Substitutions in a nanobody against a DUF1795 protein

The surface this nanobody covers combines several strands, a helical stretch and nearby loops, with aromatic and aliphatic side chains set among polar and charged ones. It belongs to a DUF1795 domain-containing protein from Verrucomicrobiales, and the sequence shown may be a single domain of that protein.

Target: MGQTVSFAGVQLDLESDWCDITDTLPVGTTPTLALEGGIGALQFSIAQYSRGKPTNIERVHLEQLLYYFEDAQDLGRVHEVIQFHGDGTFGISCDYDQPSEFIRVWYVTDGMSIAFVTYTSTNDQSEAFQSELGQATAIAESVQFHPRNSESV

Starting nanobody: QVQLQESGGGLVQPGGSLRLSCTASESRGSIDSLGWYRQISGKERELVARILIILGLTDYSDSVKGRFTITRDNTKNTVYLQMNSLKRGDTAVYYCNAGVFRRGGMYFIWGQGTQVTVSS

Modelled complex:
Amino acid sequence: MGQTVSFAGVQLDLESDWCDITDTLPVGTTPTLALEGGIGALQFSIAQYSRGKPTNIERVHLEQLLYYFEDAQDLGRVHEVIQFHGDGTFGISCDYDQPSEFIRVWYVTDGMSIAFVTYTSTNDQSEAFQSELGQATAIAESVQFHPRNSESV
Amino acid sequence: QVQLQESGGGLVQPGGSLRLSCTASESRGSIDSLGWYRQISGKERELVARILIILGLTDYSDSVKGRFTITRDNTKNTVYLQMNSLKRGDTAVYYCNAGVFRRGGMYFIWGQGTQVTVSS
Repeated sequence: MGQTVSFAGVQLDLESDWCDITDTLPVGTTPTLALEGGIGALQFSIAQYSRGKPTNIERVHLEQLLYYFEDAQDLGRVHEVIQFHGDGTFGISCDYDQPSEFIRVWYVTDGMSIAFVTYTSTNDQSEAFQSELGQATAIAESVQFHPRNSESV
Repeated sequence: QVQLQESGGGLVQPGGSLRLSCTASESRGSIDSLGWYRQISGKERELVARILIILGLTDYSDSVKGRFTITRDNTKNTVYLQMNSLKRGDTAVYYCNAGVFRRGGMYFIWGQGTQVTVSS
């Protein structure tokens, strides 16, 4: 049973078995959720970019960010880039199967903010892995950005 | 491993200006963002300004918007924070921050911090 929570500066729908494990990880790790008893981790990095110049972040911008991530990490594109929509948001995701790891990446935006979300795990074919991945996906695609106002500090 | 070298802090009177710089050690293509956070004594570290490298988008906290400007040297992994119209409330330790990619996602790298003191 999931609930809407604030995490990493956004709202998201958190499944009951997912825990904030950030403080158990090396210093510098971005906010991280993991399923209790699970095999992977879901990491978040969020930024708002509306205050420098007027922004209208569109799919093409998310694709540029994804391609840069791929190039920076020497990842080959095998799977399609998938589009998704939330309540007032849209995003893209892509999978990367590596010999020892599985990675799903999301870039999500409301036109002004960007969330970069990754799920990483061992490259496991089990039903437990597929269930965990499904839950991670539901969480990542539930991201909603907080409104920014004149009183933010 | 990316490392950050900061410079430019110091003591200045209210209304004055300072310019901070931060250079990231070479890490081929792995830097997503560069910027500054600050820690005002007794408070938690807060965003000041950052720039998203690929898109060139910038973000500023409301408390510095219009007074501070972040810019990047297009040929280097160096960012500058021009701080104008400084107020006593800007007194803080300023930390350079980089968002760095790795296969497991992103993590933040922090500089050592540089003190900015605004005092008459």

All structures here, and all gains, losses and ties, are estimated by computation rather than measured. Numbering runs sequentially along each chain, not by an antibody scheme. Substitutions are always in the binder, whose three variable loops are CDR1, CDR2 and CDR3. Each step is made on the best design so far and compared with it, and only a higher-ranking variant is carried forward.

Problem: What does G29->V do in CDR1?

Solution: The variant ranks far lower. The glycine only grazes target Y68 and A72, and with valine the binder has no reliable pose. Valine restricts the backbone more than glycine does, but these faint contacts do not reveal the cause.

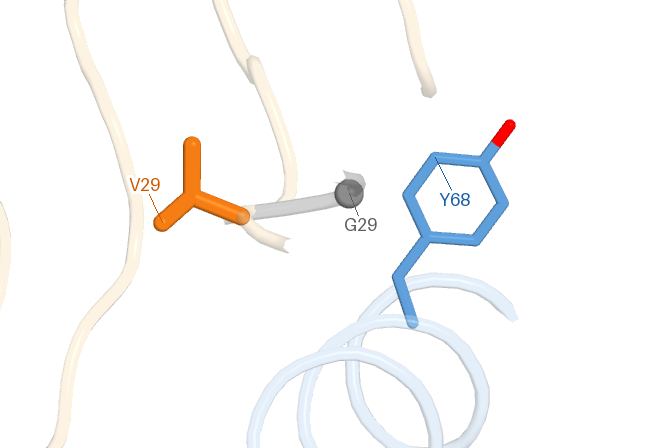
G29->V near target Y68, with the old side chain gray, the new one orange and target residues blue. Only one of the repeated predictions is pictured each time, with dashes for its possible hydrogen bonds; some don't hold up in repeat predictions, and the text doesn't count them.

Problem: How do L57->I and T58->A fare together in CDR2?

Solution: The pair ranks lower. Like the leucine, the new isoleucine packs against target Y49 and I57. Alanine keeps threonine's light touch on target Y49 but not on R51. So small a change in contacts implicates neither substitution in particular.

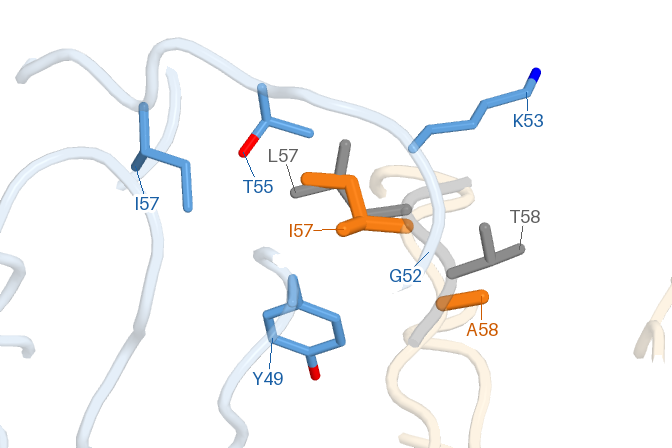
L57->I and T58->A with target Y49, T55 and I57.

Problem: What about T58->I alone, in CDR2?

Solution: It is predicted to destabilize the complex greatly. Threonine just brushes target Y49 and R51, while the isoleucine variant cannot be placed with confidence. There may be too little room for the longer side chain.

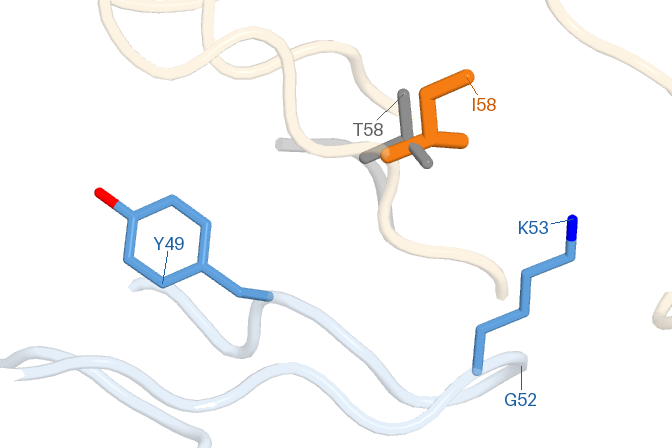
T58->I beside target Y49, G52 and K53.

Problem: What follows from I31->L in CDR1 with M106->T in CDR3?

Solution: This design ranks lower. The backbone hydrogen bonds from position 31 to target Y68 and from 106 to target T30 both survive. Threonine hydrogen-bonds to target S45, but methionine's packing on S45 and F116 disappears. Losing that nonpolar cover is a plausible cost, although the leucine may contribute.

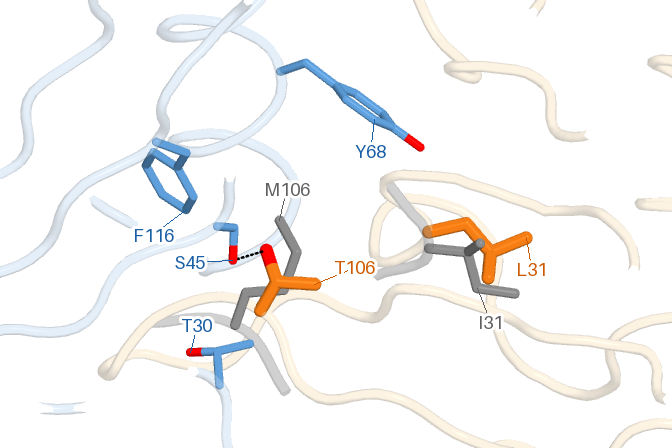
I31->L and M106->T with target T30, S45, Y68 and F116.

Problem: How does the complex respond to I54->Y in CDR2?

Solution: It ranks much lower. Isoleucine lies against both L65 and Y68 of the target helix, whereas tyrosine keeps only Y68. A compact aliphatic group seems to fit this patch better than a long, flat ring.

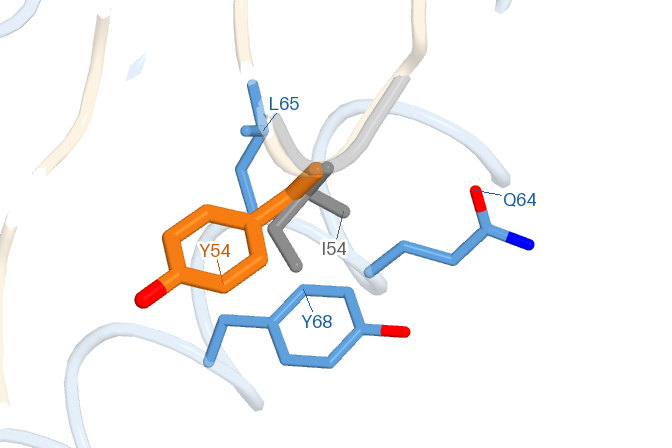
I54->Y against target Q64, L65 and Y68.

Problem: What is the effect of T58->V in CDR2?

Solution: The ranking is about level, so threonine stays. Valine still brushes target Y49, though no longer R51. Since it has nearly threonine's shape, the hydroxyl appears dispensable, and isoleucine's earlier trouble looks like a matter of size.

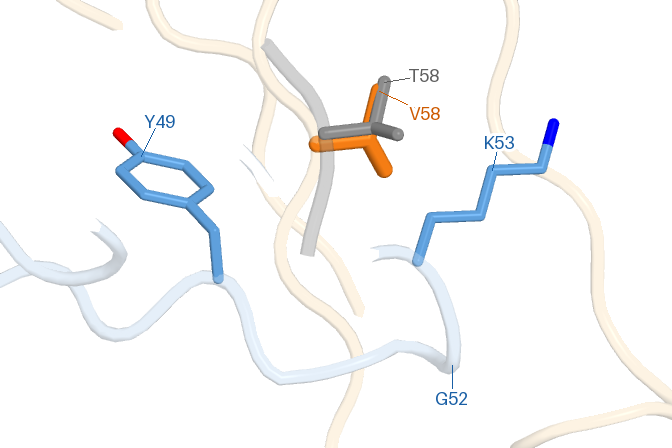
T58->V beside target Y49, G52 and K53.

Problem: What happens with L52->I in CDR2?

Solution: A large destabilization is predicted. Leucine packs on target Y49 and L65, but its isomer yields no dependable pose. The two are similarly hydrophobic, so branching next to the backbone may be the difficulty.

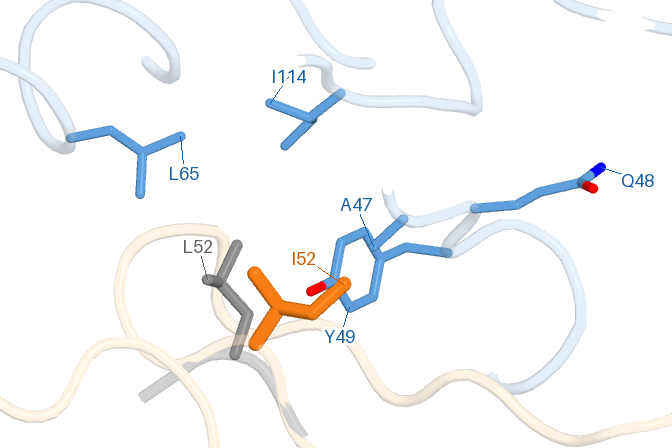
L52->I, laid onto the earlier pose, with target Y49, L65 and I114.

Problem: How does R102->T fare in CDR3?

Solution: It ranks about the same and is not kept. Arginine and threonine alike only skim target F69 and Q73, which suggests that neither length nor charge matters much here.

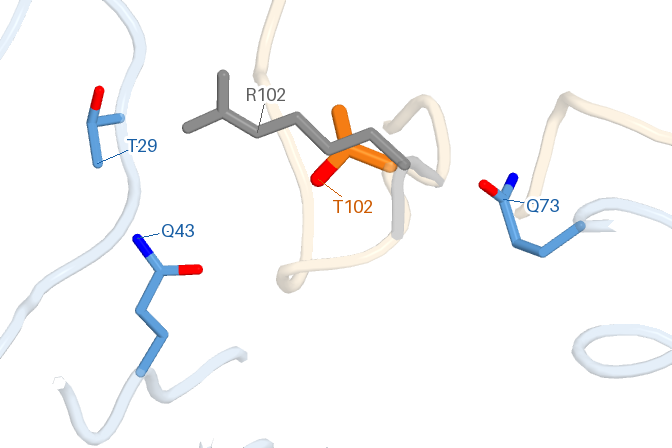
R102->T with target T29, Q43 and Q73.

Problem: What comes of G29->M in CDR1 with L57->M in CDR2?

Solution: The design ranks far lower. M29 finds no lasting partner, where glycine grazed target Y68 and A72. M57 keeps target Y49 but trades target I57 for I114. Binder R50 also loses its packing on target A47, and binder D59 its packing on Q48 and Y49. CDR2 seems to sit less snugly, and either methionine could be responsible.

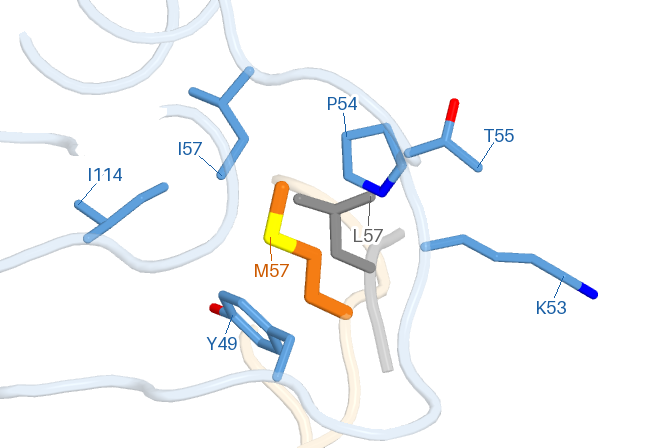
L57->M with target Y49, I57 and I114.

Problem: What do D59->I in CDR2 and G105->S in CDR3 do together?

Solution: They are predicted to destabilize the complex severely, leaving no credible pose. D59 packs on target Q48 and Y49 and forms salt bridges with R51 and R148, which isoleucine cannot do. That is the likelier cause, but serine could also crowd target Q43, F116 and T118, which G105 lightly touches.

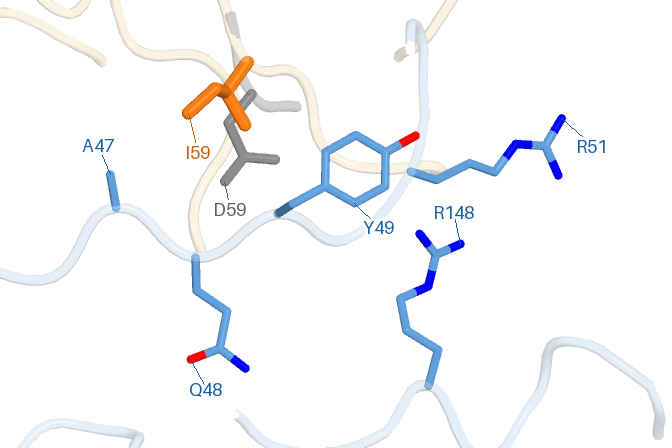
D59->I with target Q48, Y49, R51 and R148.

Problem: How does D32->E turn out in CDR1?

Solution: It ranks far lower. Aspartate makes only glancing contact with target Y68, yet the glutamate variant has no reliable placement. The charge is unchanged, so length may matter, though the contacts do not show why.

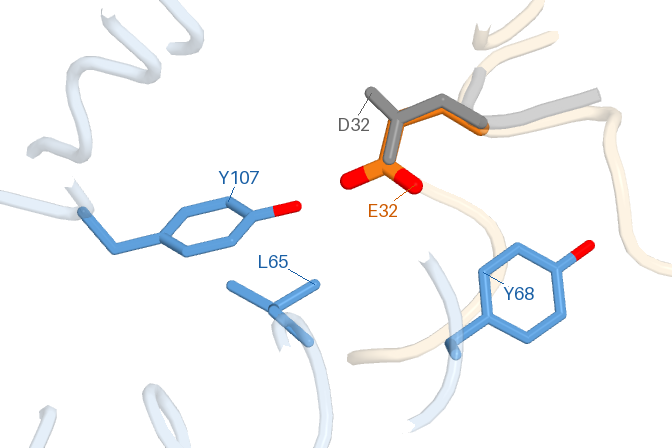
D32->E near target L65 and Y68.

Problem: What does L52->N do in CDR2?

Solution: It ranks higher and becomes the best design so far. Asparagine keeps leucine's packing on target Y49 and gives up L65, while binder R103 gains packing on target E101. Asparagine, like leucine, is unbranched next to the backbone, and its amide may suit a tyrosine neighbour. The contacts alone do not account for the gain.

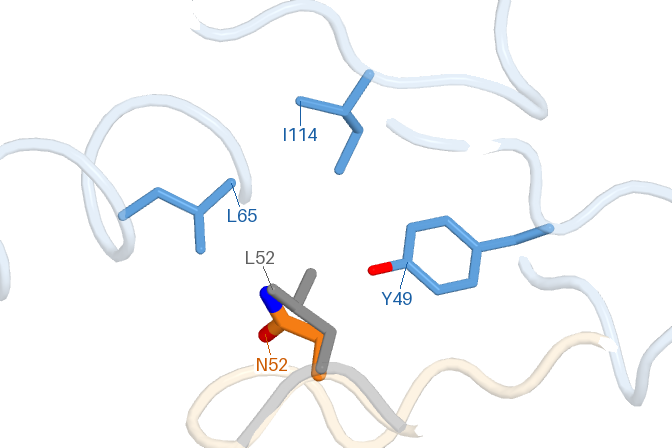
L52->N with target Y49, L65 and I114.

Problem: With N52 in place, what is the effect of G104->Y in CDR3?

Solution: The ranking hardly moves, and glycine stays. Tyrosine retains the backbone hydrogen bond to target T118, adds one to Q73, and packs on Q73, L75, E101 and I103. Binder R103, however, loses its packing on target E101. More contact does not necessarily mean a better design.

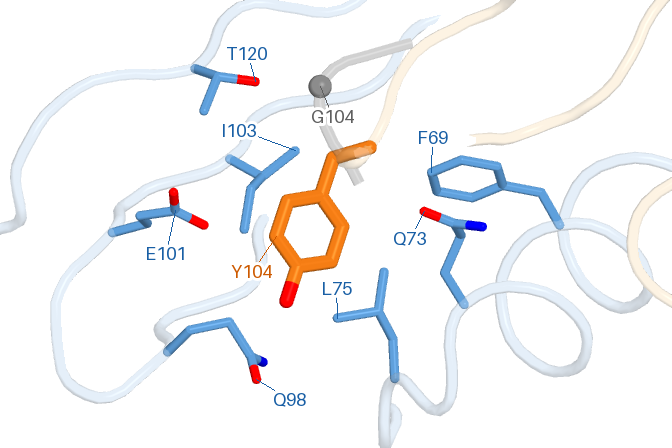
G104->Y among target Q73, L75, E101 and I103.

Problem: How do N52->W and L57->R fare together in CDR2?

Solution: They rank much lower. Both original residues rest on target Y49, and L57 also lies against target T55 and I57. The variant has no trustworthy pose. Tryptophan's bulk, or arginine's charge in a largely nonpolar spot, could each explain this.

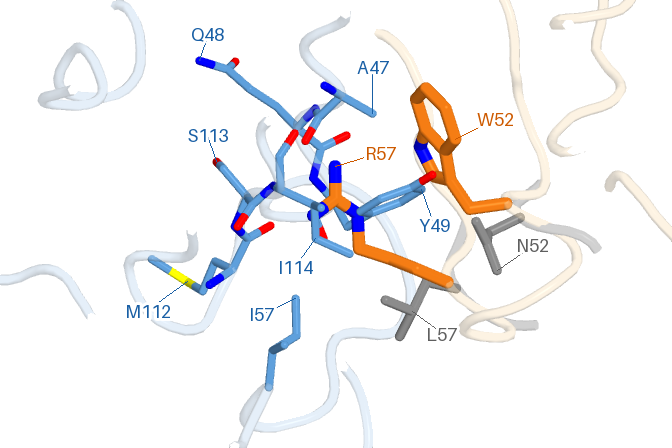
N52->W and L57->R, laid onto the earlier pose, with target Y49, I57 and I114.

Problem: What follows from F101->W in CDR3?

Solution: It is predicted to destabilize the complex. Tryptophan keeps phenylalanine's contacts with target F69, Q73 and F116, and exchanges Y68 for I103 and T118. Binder M106 gains a backbone-to-backbone hydrogen bond with target T30, but binder I31, R103 and G104 lose backbone hydrogen bonds to target Y68, Q73 and T118, respectively. The larger ring apparently displaces its neighbours.

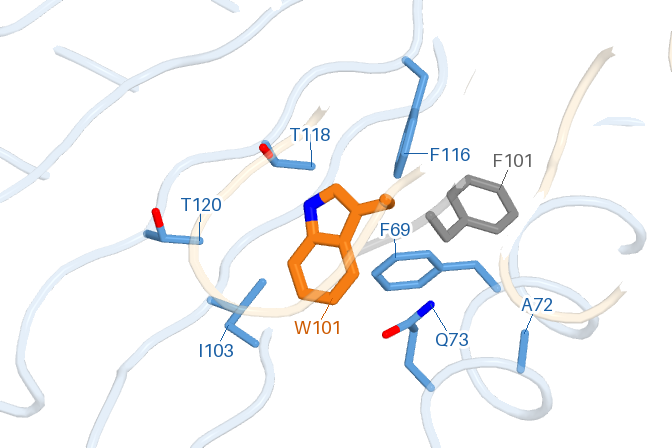
F101->W with target F69, Q73, I103, F116 and T118.

Problem: What about M106->I in CDR3?

Solution: This variant ranks lower. Isoleucine still packs on target S45 and F116, but the backbone hydrogen bond moves from target T30 to S45. Isoleucine and the threonine tried earlier both branch near the backbone, so methionine's flexible reach may be what suits this site.

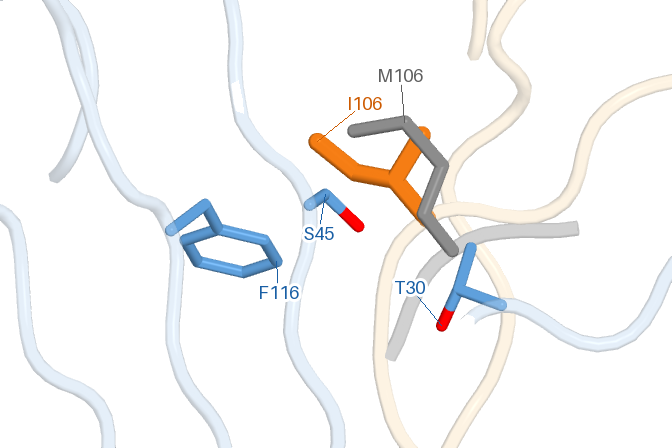
M106->I with target T30, S45 and F116.

Problem: What do G29->F in CDR1 and I53->R in CDR2 do together?

Solution: The pair is predicted to stabilize the complex and is carried forward. F29 only grazes target A72, giving up the backbone hydrogen bond that glycine has to Y68 at this stage. R53 has no steady partner, where isoleucine brushed target Y68.

Elsewhere, binder R28 now hydrogen-bonds to the backbone of target D71, packs on A72 and forms a salt bridge with D74. Binder I31 and F101 lose contact with target Y68, and binder K65 its packing on R51. A rearranged CDR1 may explain the gain, but neither substitution can take the credit alone.

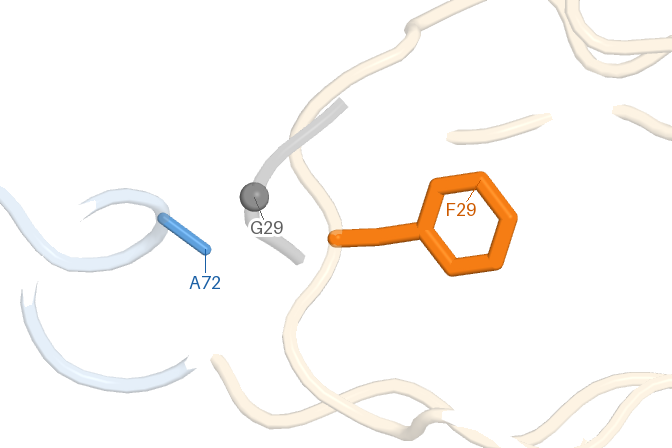
G29->F near target A72, with the old binder laid onto the new pose.

Problem: On that design, how do S30->R in CDR1 and G104->Y in CDR3 fare?

Solution: They rank lower. Serine's hydrogen bond to target Q73 gives way to arginine's faint contact with Y68 and A72. Y104 packs on target E101, where glycine has no steady partner. Binder I31 and F101 regain target Y68 and binder K65 hydrogen-bonds to the R51 backbone, but binder R28 loses its hydrogen bond and salt bridge to D71 and its packing on A72. Since G104->Y was neutral before, suspicion falls on S30->R, although the background differs.

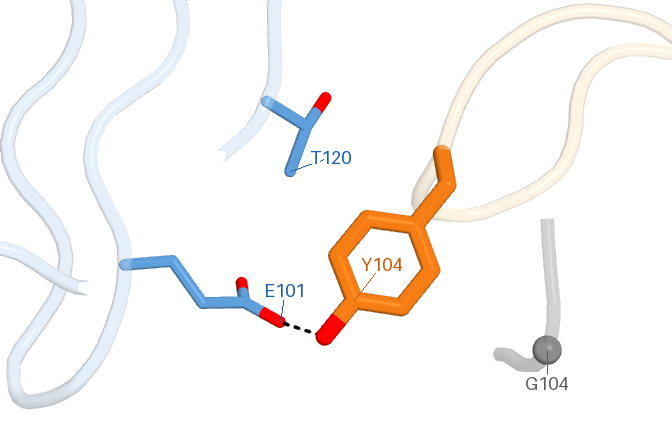
G104->Y near target E101 and T120, with the old binder laid onto the new pose.

The best design overall carries G29->F, L52->N and I53->R. It ranks far higher than the start, and its interface is predicted with confidence.

Final nanobody: QVQLQESGGGLVQPGGSLRLSCTASESRFSIDSLGWYRQISGKERELVARINRILGLTDYSDSVKGRFTITRDNTKNTVYLQMNSLKRGDTAVYYCNAGVFRRGGMYFIWGQGTQVTVSS

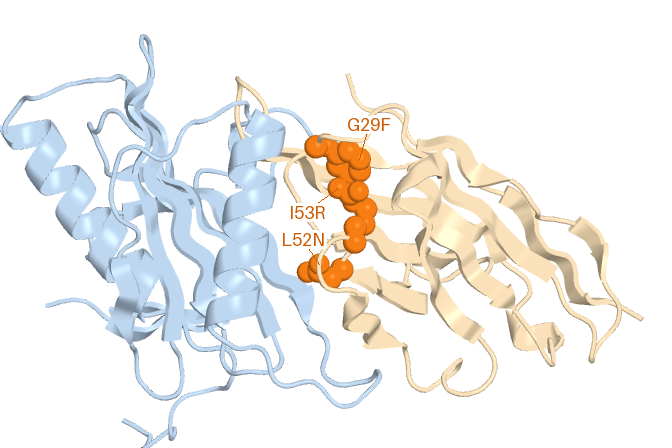
The final complex, with the target pale blue, the binder pale orange and side chains that differ from the start as orange spheres.

Around target Y49, the predictions favor asparagine at binder position 52, which hydrogen-bonds to it in the final model, leucine at 57, and a threonine-sized residue at 58. Binder R50 packs alongside, and D59 supplies a negative charge for target R51.

Along the helix, they favor aliphatic I54 and L55 against target L65 and its neighbours, a short D32, a small polar S30 for target Q73, and a positive R28 for target D71 and D74. In CDR3, they favor phenylalanine at 101 against target F69 and I103, and flexible methionine at 106 across target S45 and F116, with the backbone at 106 and 108 bonding to target T30 and G28. Positions 102 and 104 appear more tolerant.

The predictions disfavor isoleucine at 52 or 58, tyrosine at 54, glutamate at 32, tryptophan at 101 and early branching at 106. Removing the charge at 59 or adding one at 57 also looks risky, though each was tried only in a pair. Overall, the models favor side chains whose shape preserves their neighbours' contacts over those that merely add bulk.